Q: What surface of the target does this antibody Fv cover?

A: It covers an acidic loop and neighbouring strands on a DUF1659 domain-containing protein from Pediococcus. All structures and binding effects here are computed, not measured.

Q: The target sequence is: MEKNWLKTAVAVTMSGEGHEDGLKRSFANMPEVVTDDQIKGLGNVLEAVSNDKFDFATVTTTEKIVNN

The starting Fv is: VH: QVQLQESGPGLVKPSETLSLTCTVSGFSISKAYLHWVRQAPGKGLEWLGVIKNAGTTTYNTPFTSRLTISVDTSKNQFSLKLSSVTAADTAVYYCARLRLSALPHWGQGTLVTVSS VL: EIVLTQSPDFQSVTPKEKVTITCRASQSVEFFLHWYQQKPDQSPKLLIKHASTSVSGIPSRFSGSGSGTDFTLTINSLEAEDAATYYCQQKDDGLLTFGQGTKLEIK

Numbering each chain sequentially, where do they meet?

A: The heavy chain mainly meets the target loop from Gly16 to Asp21. Light-chain Phe31 and Phe32 rest on target Phe56, in a strand.

Q: In heavy-chain CDR-H3, Arg99 lies against target Glu20, Leu100 touches Ser15, Asp55 and Glu20's backbone, and Ser101 hydrogen-bonds to Asp21. Is R99T+L100N+S101K good or bad for binding?

A: Bad, by prediction. Asn100 hydrogen-bonds to target Ser15 and Lys101 to the loop backbone, but Thr99 only grazes Glu20. The new bonds may not repay the lost packing.

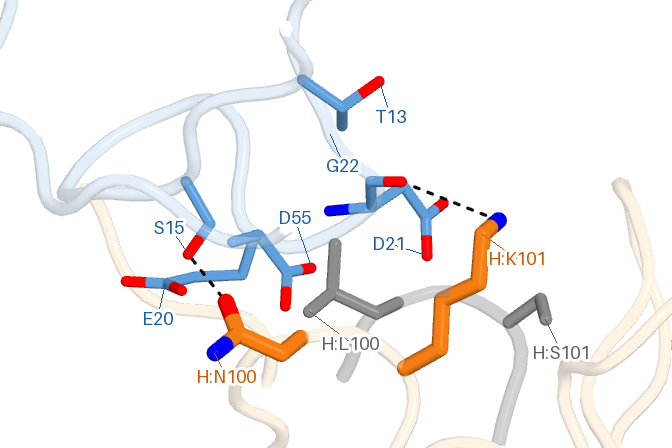
Heavy-chain L100N+S101K near target Ser15, Glu20, Asp21 and Asp55, with old side chains gray, new ones orange and target residues blue. These views use one predicted model apiece and draw its polar contacts as dashes; some don't hold up in repeat predictions, and the text doesn't count them.

Q: Heavy-chain Lys31 salt-bridges target Glu17, heavy-chain Leu98 touches Asp21, and light-chain Phe31 covers Phe56 and Thr58. What does heavy-chain K31N+L98K with light-chain F31Y do to the complex's strength?

A: It is predicted to weaken it. No reliable bound arrangement emerges, so contacts cannot say why.

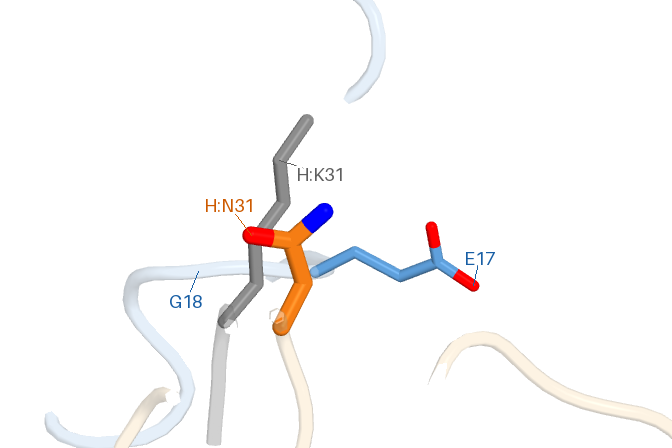
Heavy-chain K31N beside target Glu17 and Gly18.

Q: Heavy-chain K31E+R99S+S101R replaces residues touching target Glu17, Glu20 and Asp21, respectively. Keep or toss?

A: Toss; predicted binding worsens greatly. The placement is uncertain, though Glu31 and target Glu17 could repel each other.

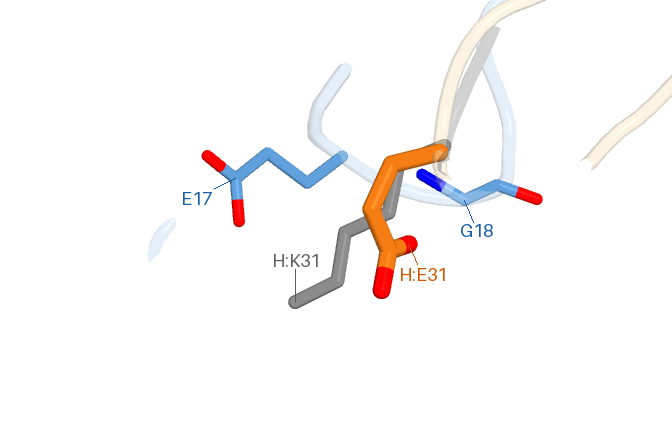
Heavy-chain K31E beside target Glu17 and Gly18.

Q: Heavy-chain K31N+S101N with light-chain K91L changes the partner of target Glu17 and two partners of Asp21. Does this design hold on more tightly?

A: Seemingly not; its modelled grip loosens. There is no trustworthy pose, but removing two salt-bridging lysines beside an acidic loop may contribute.

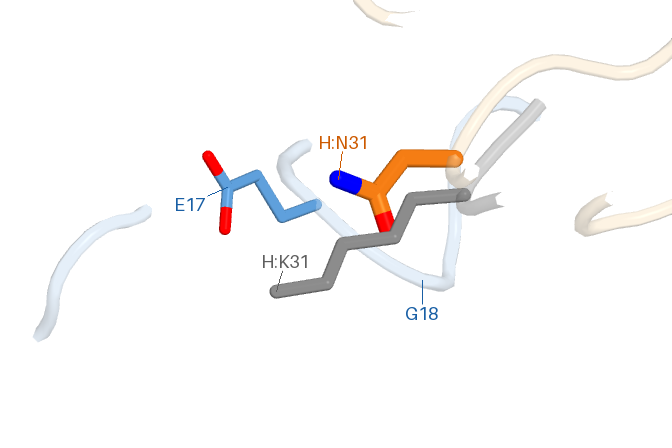
Heavy-chain K31N near target Glu17 and Gly18.

Q: Heavy-chain Ser28, in CDR-H1, just brushes target Glu17. Is S28N a gain, a loss or neutral?

A: A predicted gain, making this the incumbent, the best so far and the base for further edits. Asn28 still only brushes Glu17, and heavy-chain Lys31 loses its salt bridge, so the contacts leave the gain unexplained.

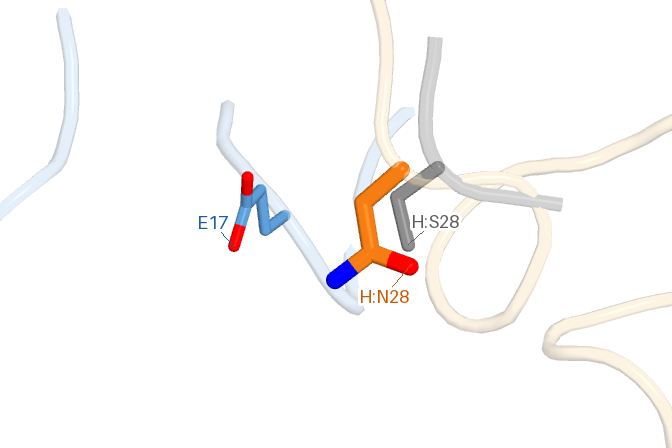
Heavy-chain S28N beside target Glu17.

Q: Heavy-chain Tyr33 rests on target Asp21, heavy-chain Arg99 now hydrogen-bonds to Ser15, and heavy-chain Pro104 makes no lasting contact. Is Y33T+R99Y+P104A a help, a hindrance or neither?

A: A predicted help, and the new incumbent. Thr33's backbone bonds to target Glu20, Tyr99 skims Ser15 and Lys53, and Ala104 stays clear. Heavy-chain Lys52 takes over the Asp21 salt bridge from light-chain Lys91, while CDR-H3 loses backbone bonds to the target loop. A smaller residue at 33 may let that loop settle differently, but no edit is isolated.

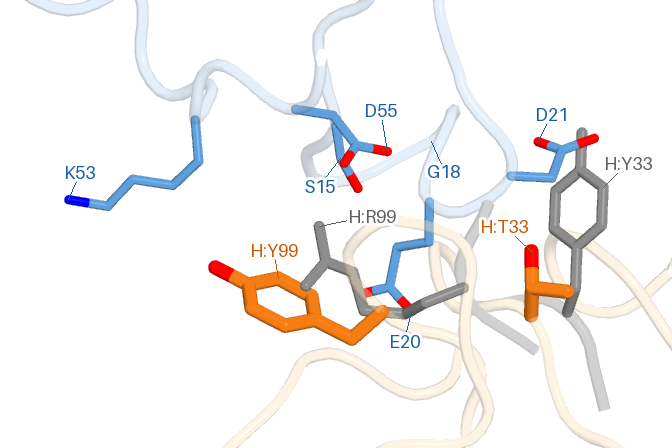
Heavy-chain Y33T+R99Y among target Ser15, Glu20, Asp21 and Lys53.

Q: Light-chain Lys91, in CDR-L3, now scarcely reaches target Asp21. Is K91R good or bad?

A: Neither; predicted binding is about the same, and the incumbent stays. Arginine also scarcely reaches Asp21, so it probably offers nothing new here.

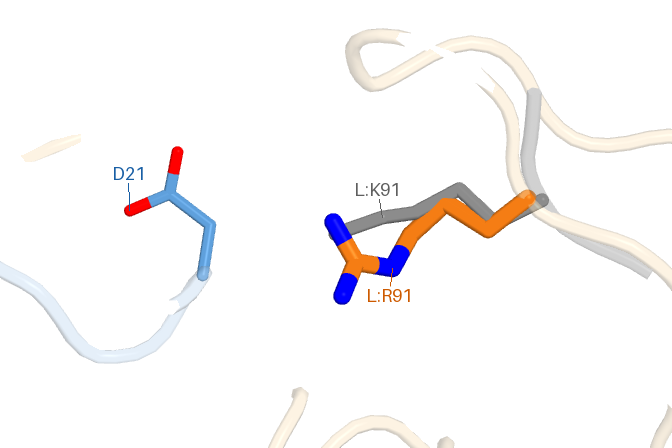
Light-chain K91R beside target Asp21.

Q: Heavy-chain Arg97 salt-bridges target Glu20, heavy-chain Tyr99 skims Ser15 and Lys53, and light-chain Phe31 covers Phe56 and Thr58. What does heavy-chain R97T+Y99F with light-chain F31Y do to the complex?

A: It weakens it greatly in the prediction, leaving no dependable pose. Losing the charge partner of target Glu20 is one plausible cause.

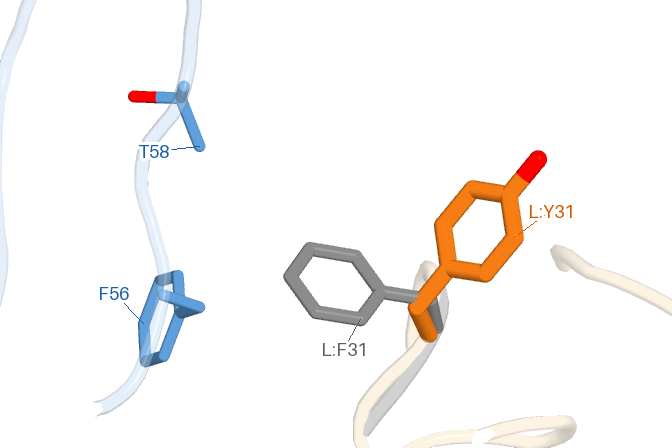
Light-chain F31Y, laid onto the earlier design's pose, near target Phe56 and Thr58.

Q: Heavy-chain Ser101 now hydrogen-bonds to target Asp55. Heavy-chain S101W with light-chain F31L+K91L alters that residue, the cover over target Phe56 and a faint Asp21 contact. Keep or toss?

A: Toss; computed binding falls sharply. The geometry is unresolved, but tryptophan may be too bulky for the serine's place.

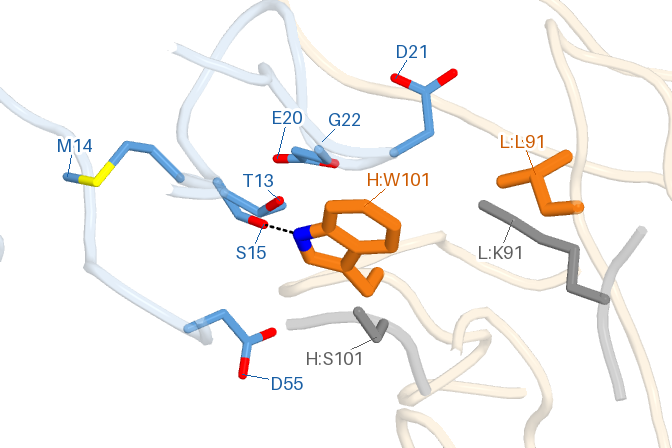
Heavy-chain S101W and light-chain K91L near target Ser15, Asp21 and Asp55.

Q: Heavy-chain Lys31 touches target Glu17 and Gly18, while heavy-chain Lys52, in CDR-H2, and Leu98 meet Asp21. Does K31L+K52H+L98H hold on more tightly?

A: Seemingly not; its predicted grip loosens greatly. Leu31 keeps the old contacts and His98 bonds to target Glu20's backbone, but heavy-chain Thr33 loses its Glu20 bond. His52 trades a salt bridge for a hydrogen bond, which may be costly even though light-chain Lys91 pairs with Asp21 again.

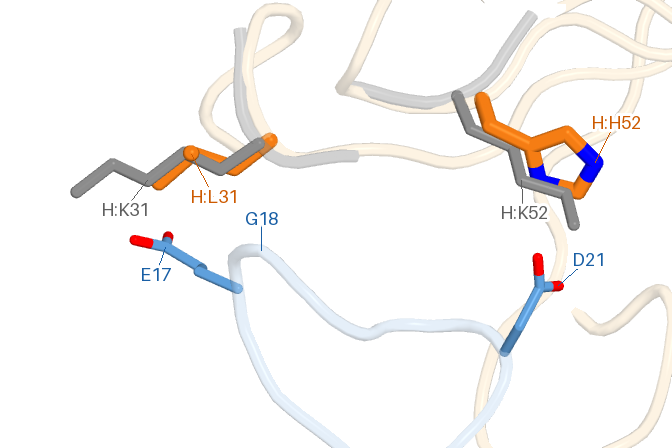
Heavy-chain K31L+K52H near target Glu17, Gly18 and Asp21.

Q: Heavy-chain T33N+Y99N with light-chain F32Y edits residues that bond to target Glu20, skim Ser15 and Lys53, and rest on Phe56. Gain, loss or neutral?

A: A predicted loss. Asn33 keeps the backbone bond, Tyr32 still meets Phe56, and Asn99 makes only glancing contact. Heavy-chain Lys31, Lys52 and Leu100 each lose some packing, suggesting a looser fit.

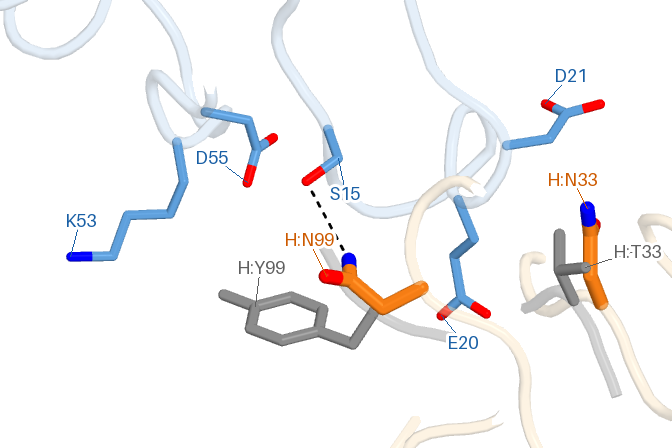
Heavy-chain T33N+Y99N near target Ser15, Glu20 and Lys53.

Q: Heavy-chain Tyr99 only skims target Ser15 and Lys53; light-chain Thr53 has no stable contact, and light-chain Lys91 grazes Asp21. What is the verdict on heavy-chain Y99F with light-chain T53E+K91R?

A: A predicted help; all three enter the incumbent. Phe99 settles against target Ser15, Glu20 and Lys53, Arg91 bonds to Asp21's backbone, and Glu53 stays clear. Heavy-chain Thr33 gains contact with Asp21, and heavy-chain Leu100 a backbone bond to Ser15. Dropping the hydroxyl may seat the ring better, though the credit cannot be divided.

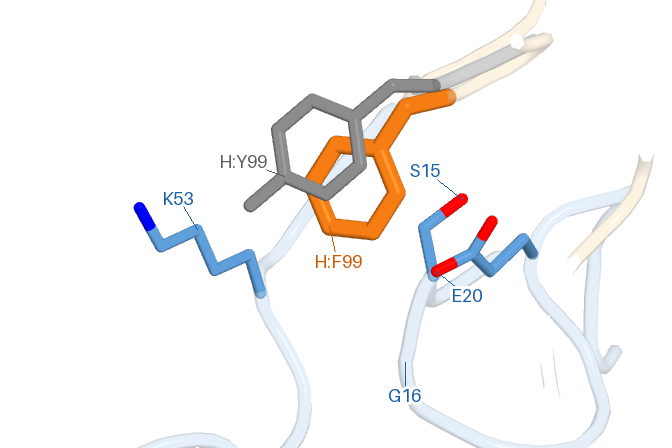
Heavy-chain Y99F among target Ser15, Gly16, Glu20 and Lys53.

Q: Heavy-chain Leu98 touches target Asp21, heavy-chain Leu100 spans Ser15, Lys53 and Asp55, and light-chain Phe32 meets Phe56. Is heavy-chain L98K+L100Y with light-chain F32T good or bad?

A: Very bad, by prediction. With no credible placement, disrupted nonpolar packing is only a guess.

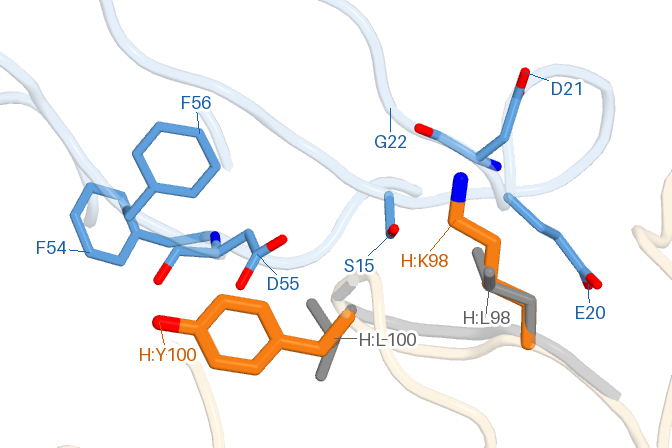
Heavy-chain L98K+L100Y, laid onto the earlier design's pose, near target Ser15, Asp21 and Asp55.

Q: Heavy-chain T33V+R97L+L100I changes two partners of target Glu20 and the leucine lying across the strands. What happens to the complex's strength?

A: It is expected to drop steeply. The pose is uncertain, but Leu97 cannot form the salt bridge, which again suggests that heavy-chain Arg97 matters.

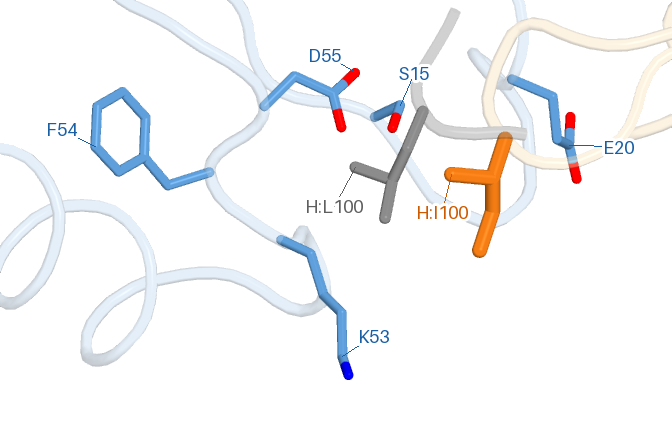
Heavy-chain L100I near target Ser15, Glu20, Lys53 and Asp55.

Q: Heavy-chain Asn28 and Ala32 graze target Glu17 and Glu20, respectively, and heavy-chain Leu100 bonds to Ser15. Is N28D+A32S+L100I a gain, a loss or neutral?

A: A computed loss. Asp28 puts negative charge near Glu17, Ser32 still grazes Glu20, and Ile100 loses Ser15. Heavy-chain Thr33 and Phe99 also lose packing. Repulsion and isoleucine's branching may both hurt, despite a restored salt bridge from heavy-chain Lys31.

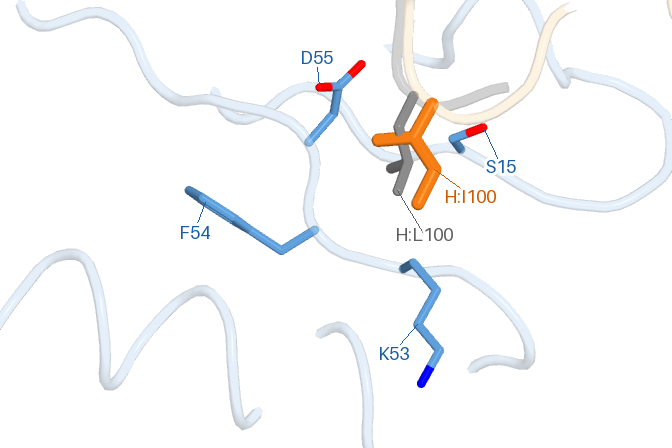
Heavy-chain L100I near target Ser15, Lys53 and Asp55.

Q: Heavy-chain Ser101 bonds to target Asp55 through side chain and backbone; light-chain Phe32 and Arg91 meet Phe56 and Asp21. Does heavy-chain S101G with light-chain F32L+R91K hold on more tightly?

A: Seemingly not; its modelled grip is far looser. Gly101 keeps only the backbone bond, Leu32 still meets Phe56, and Lys91 hardly reaches Asp21. Lost hydrogen bonds and reduced packing by heavy-chain Thr33 and Phe99 probably add up.

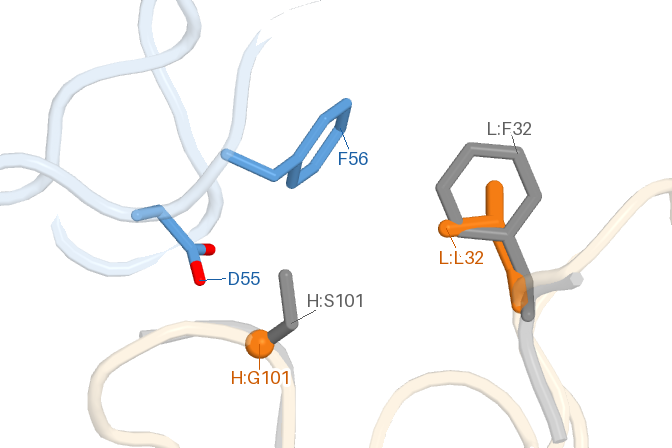
Heavy-chain S101G and light-chain F32L near target Asp55 and Phe56.

Q: Heavy-chain K52H+F99R+S101L replaces the lysine paired with target Asp21, the ring against Ser15, Glu20 and Lys53, and the serine bonded to Asp55. Gain, loss or neutral?

A: A large predicted loss. His52 hydrogen-bonds to Asp21, Arg99 salt-bridges Glu20, and Leu101 packs broadly. However, heavy-chain Thr33 and Leu100 lose their backbone bonds, suggesting that the new contacts come at the expense of fit.

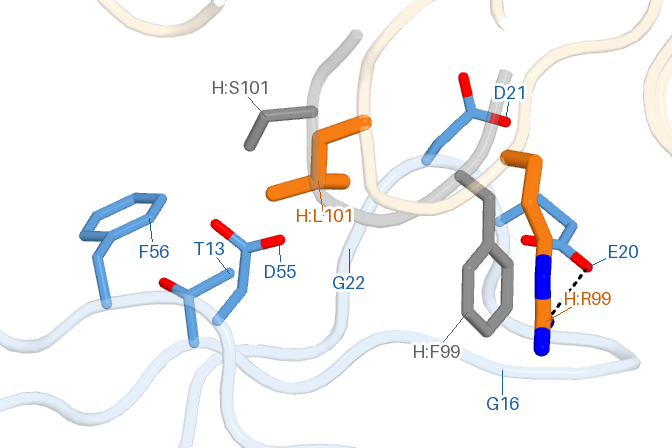
Heavy-chain F99R+S101L near target Glu20, Asp21, Asp55 and Phe56.

Q: Which design is best overall?

A: The one carrying heavy-chain S28N+Y33T+R99F+P104A and light-chain T53E+K91R. Its predicted binding is far better than the start's, with moderate confidence in the interface.

Its sequence is: VH: QVQLQESGPGLVKPSETLSLTCTVSGFNISKATLHWVRQAPGKGLEWLGVIKNAGTTTYNTPFTSRLTISVDTSKNQFSLKLSSVTAADTAVYYCARLFLSALAHWGQGTLVTVSS VL: EIVLTQSPDFQSVTPKEKVTITCRASQSVEFFLHWYQQKPDQSPKLLIKHASESVSGIPSRFSGSGSGTDFTLTINSLEAEDAATYYCQQRDDGLLTFGQGTKLEIK

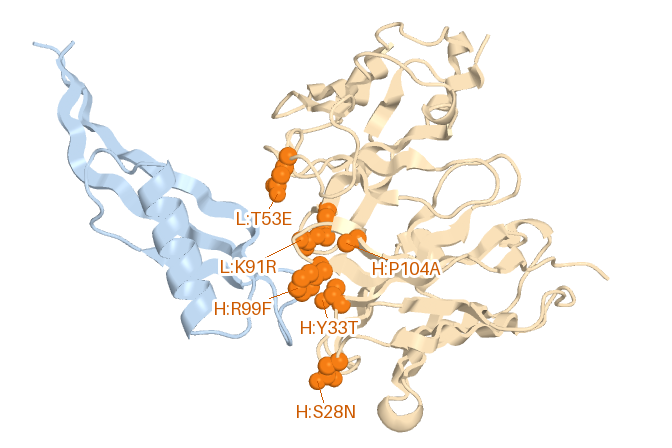
The whole final complex, with the target pale blue, the binder pale orange and side chains that differ from the start as orange spheres.

Q: What does this target want from a binder?

A: At the acidic loop, the predictions favor well-placed positive charges: heavy-chain Arg97 on target Glu20, heavy-chain Lys52 on Asp21, and light-chain Arg91 at Asp21's backbone. Heavy-chain Lys31 and Asn53 bond to target Gly18's backbone, and the small heavy-chain Thr33 offers its own backbone to Glu20.

Over the strands, they favor nonpolar packing: heavy-chain Phe99 and Leu100 against target Ser15 and Lys53, and the rings of light-chain Phe31, Phe32 and His50 around target Phe56. Target Asp55 takes hydrogen bonds from the compact heavy-chain Ser101 and a salt bridge from light-chain Lys49.

They disfavor acidic residues near target Glu17, removing the charge at heavy-chain 52 or 97, and replacing heavy-chain Leu98, Leu100, Ser101 or those light-chain phenylalanines. These cautions come from combined edits, so each position's share remains uncertain.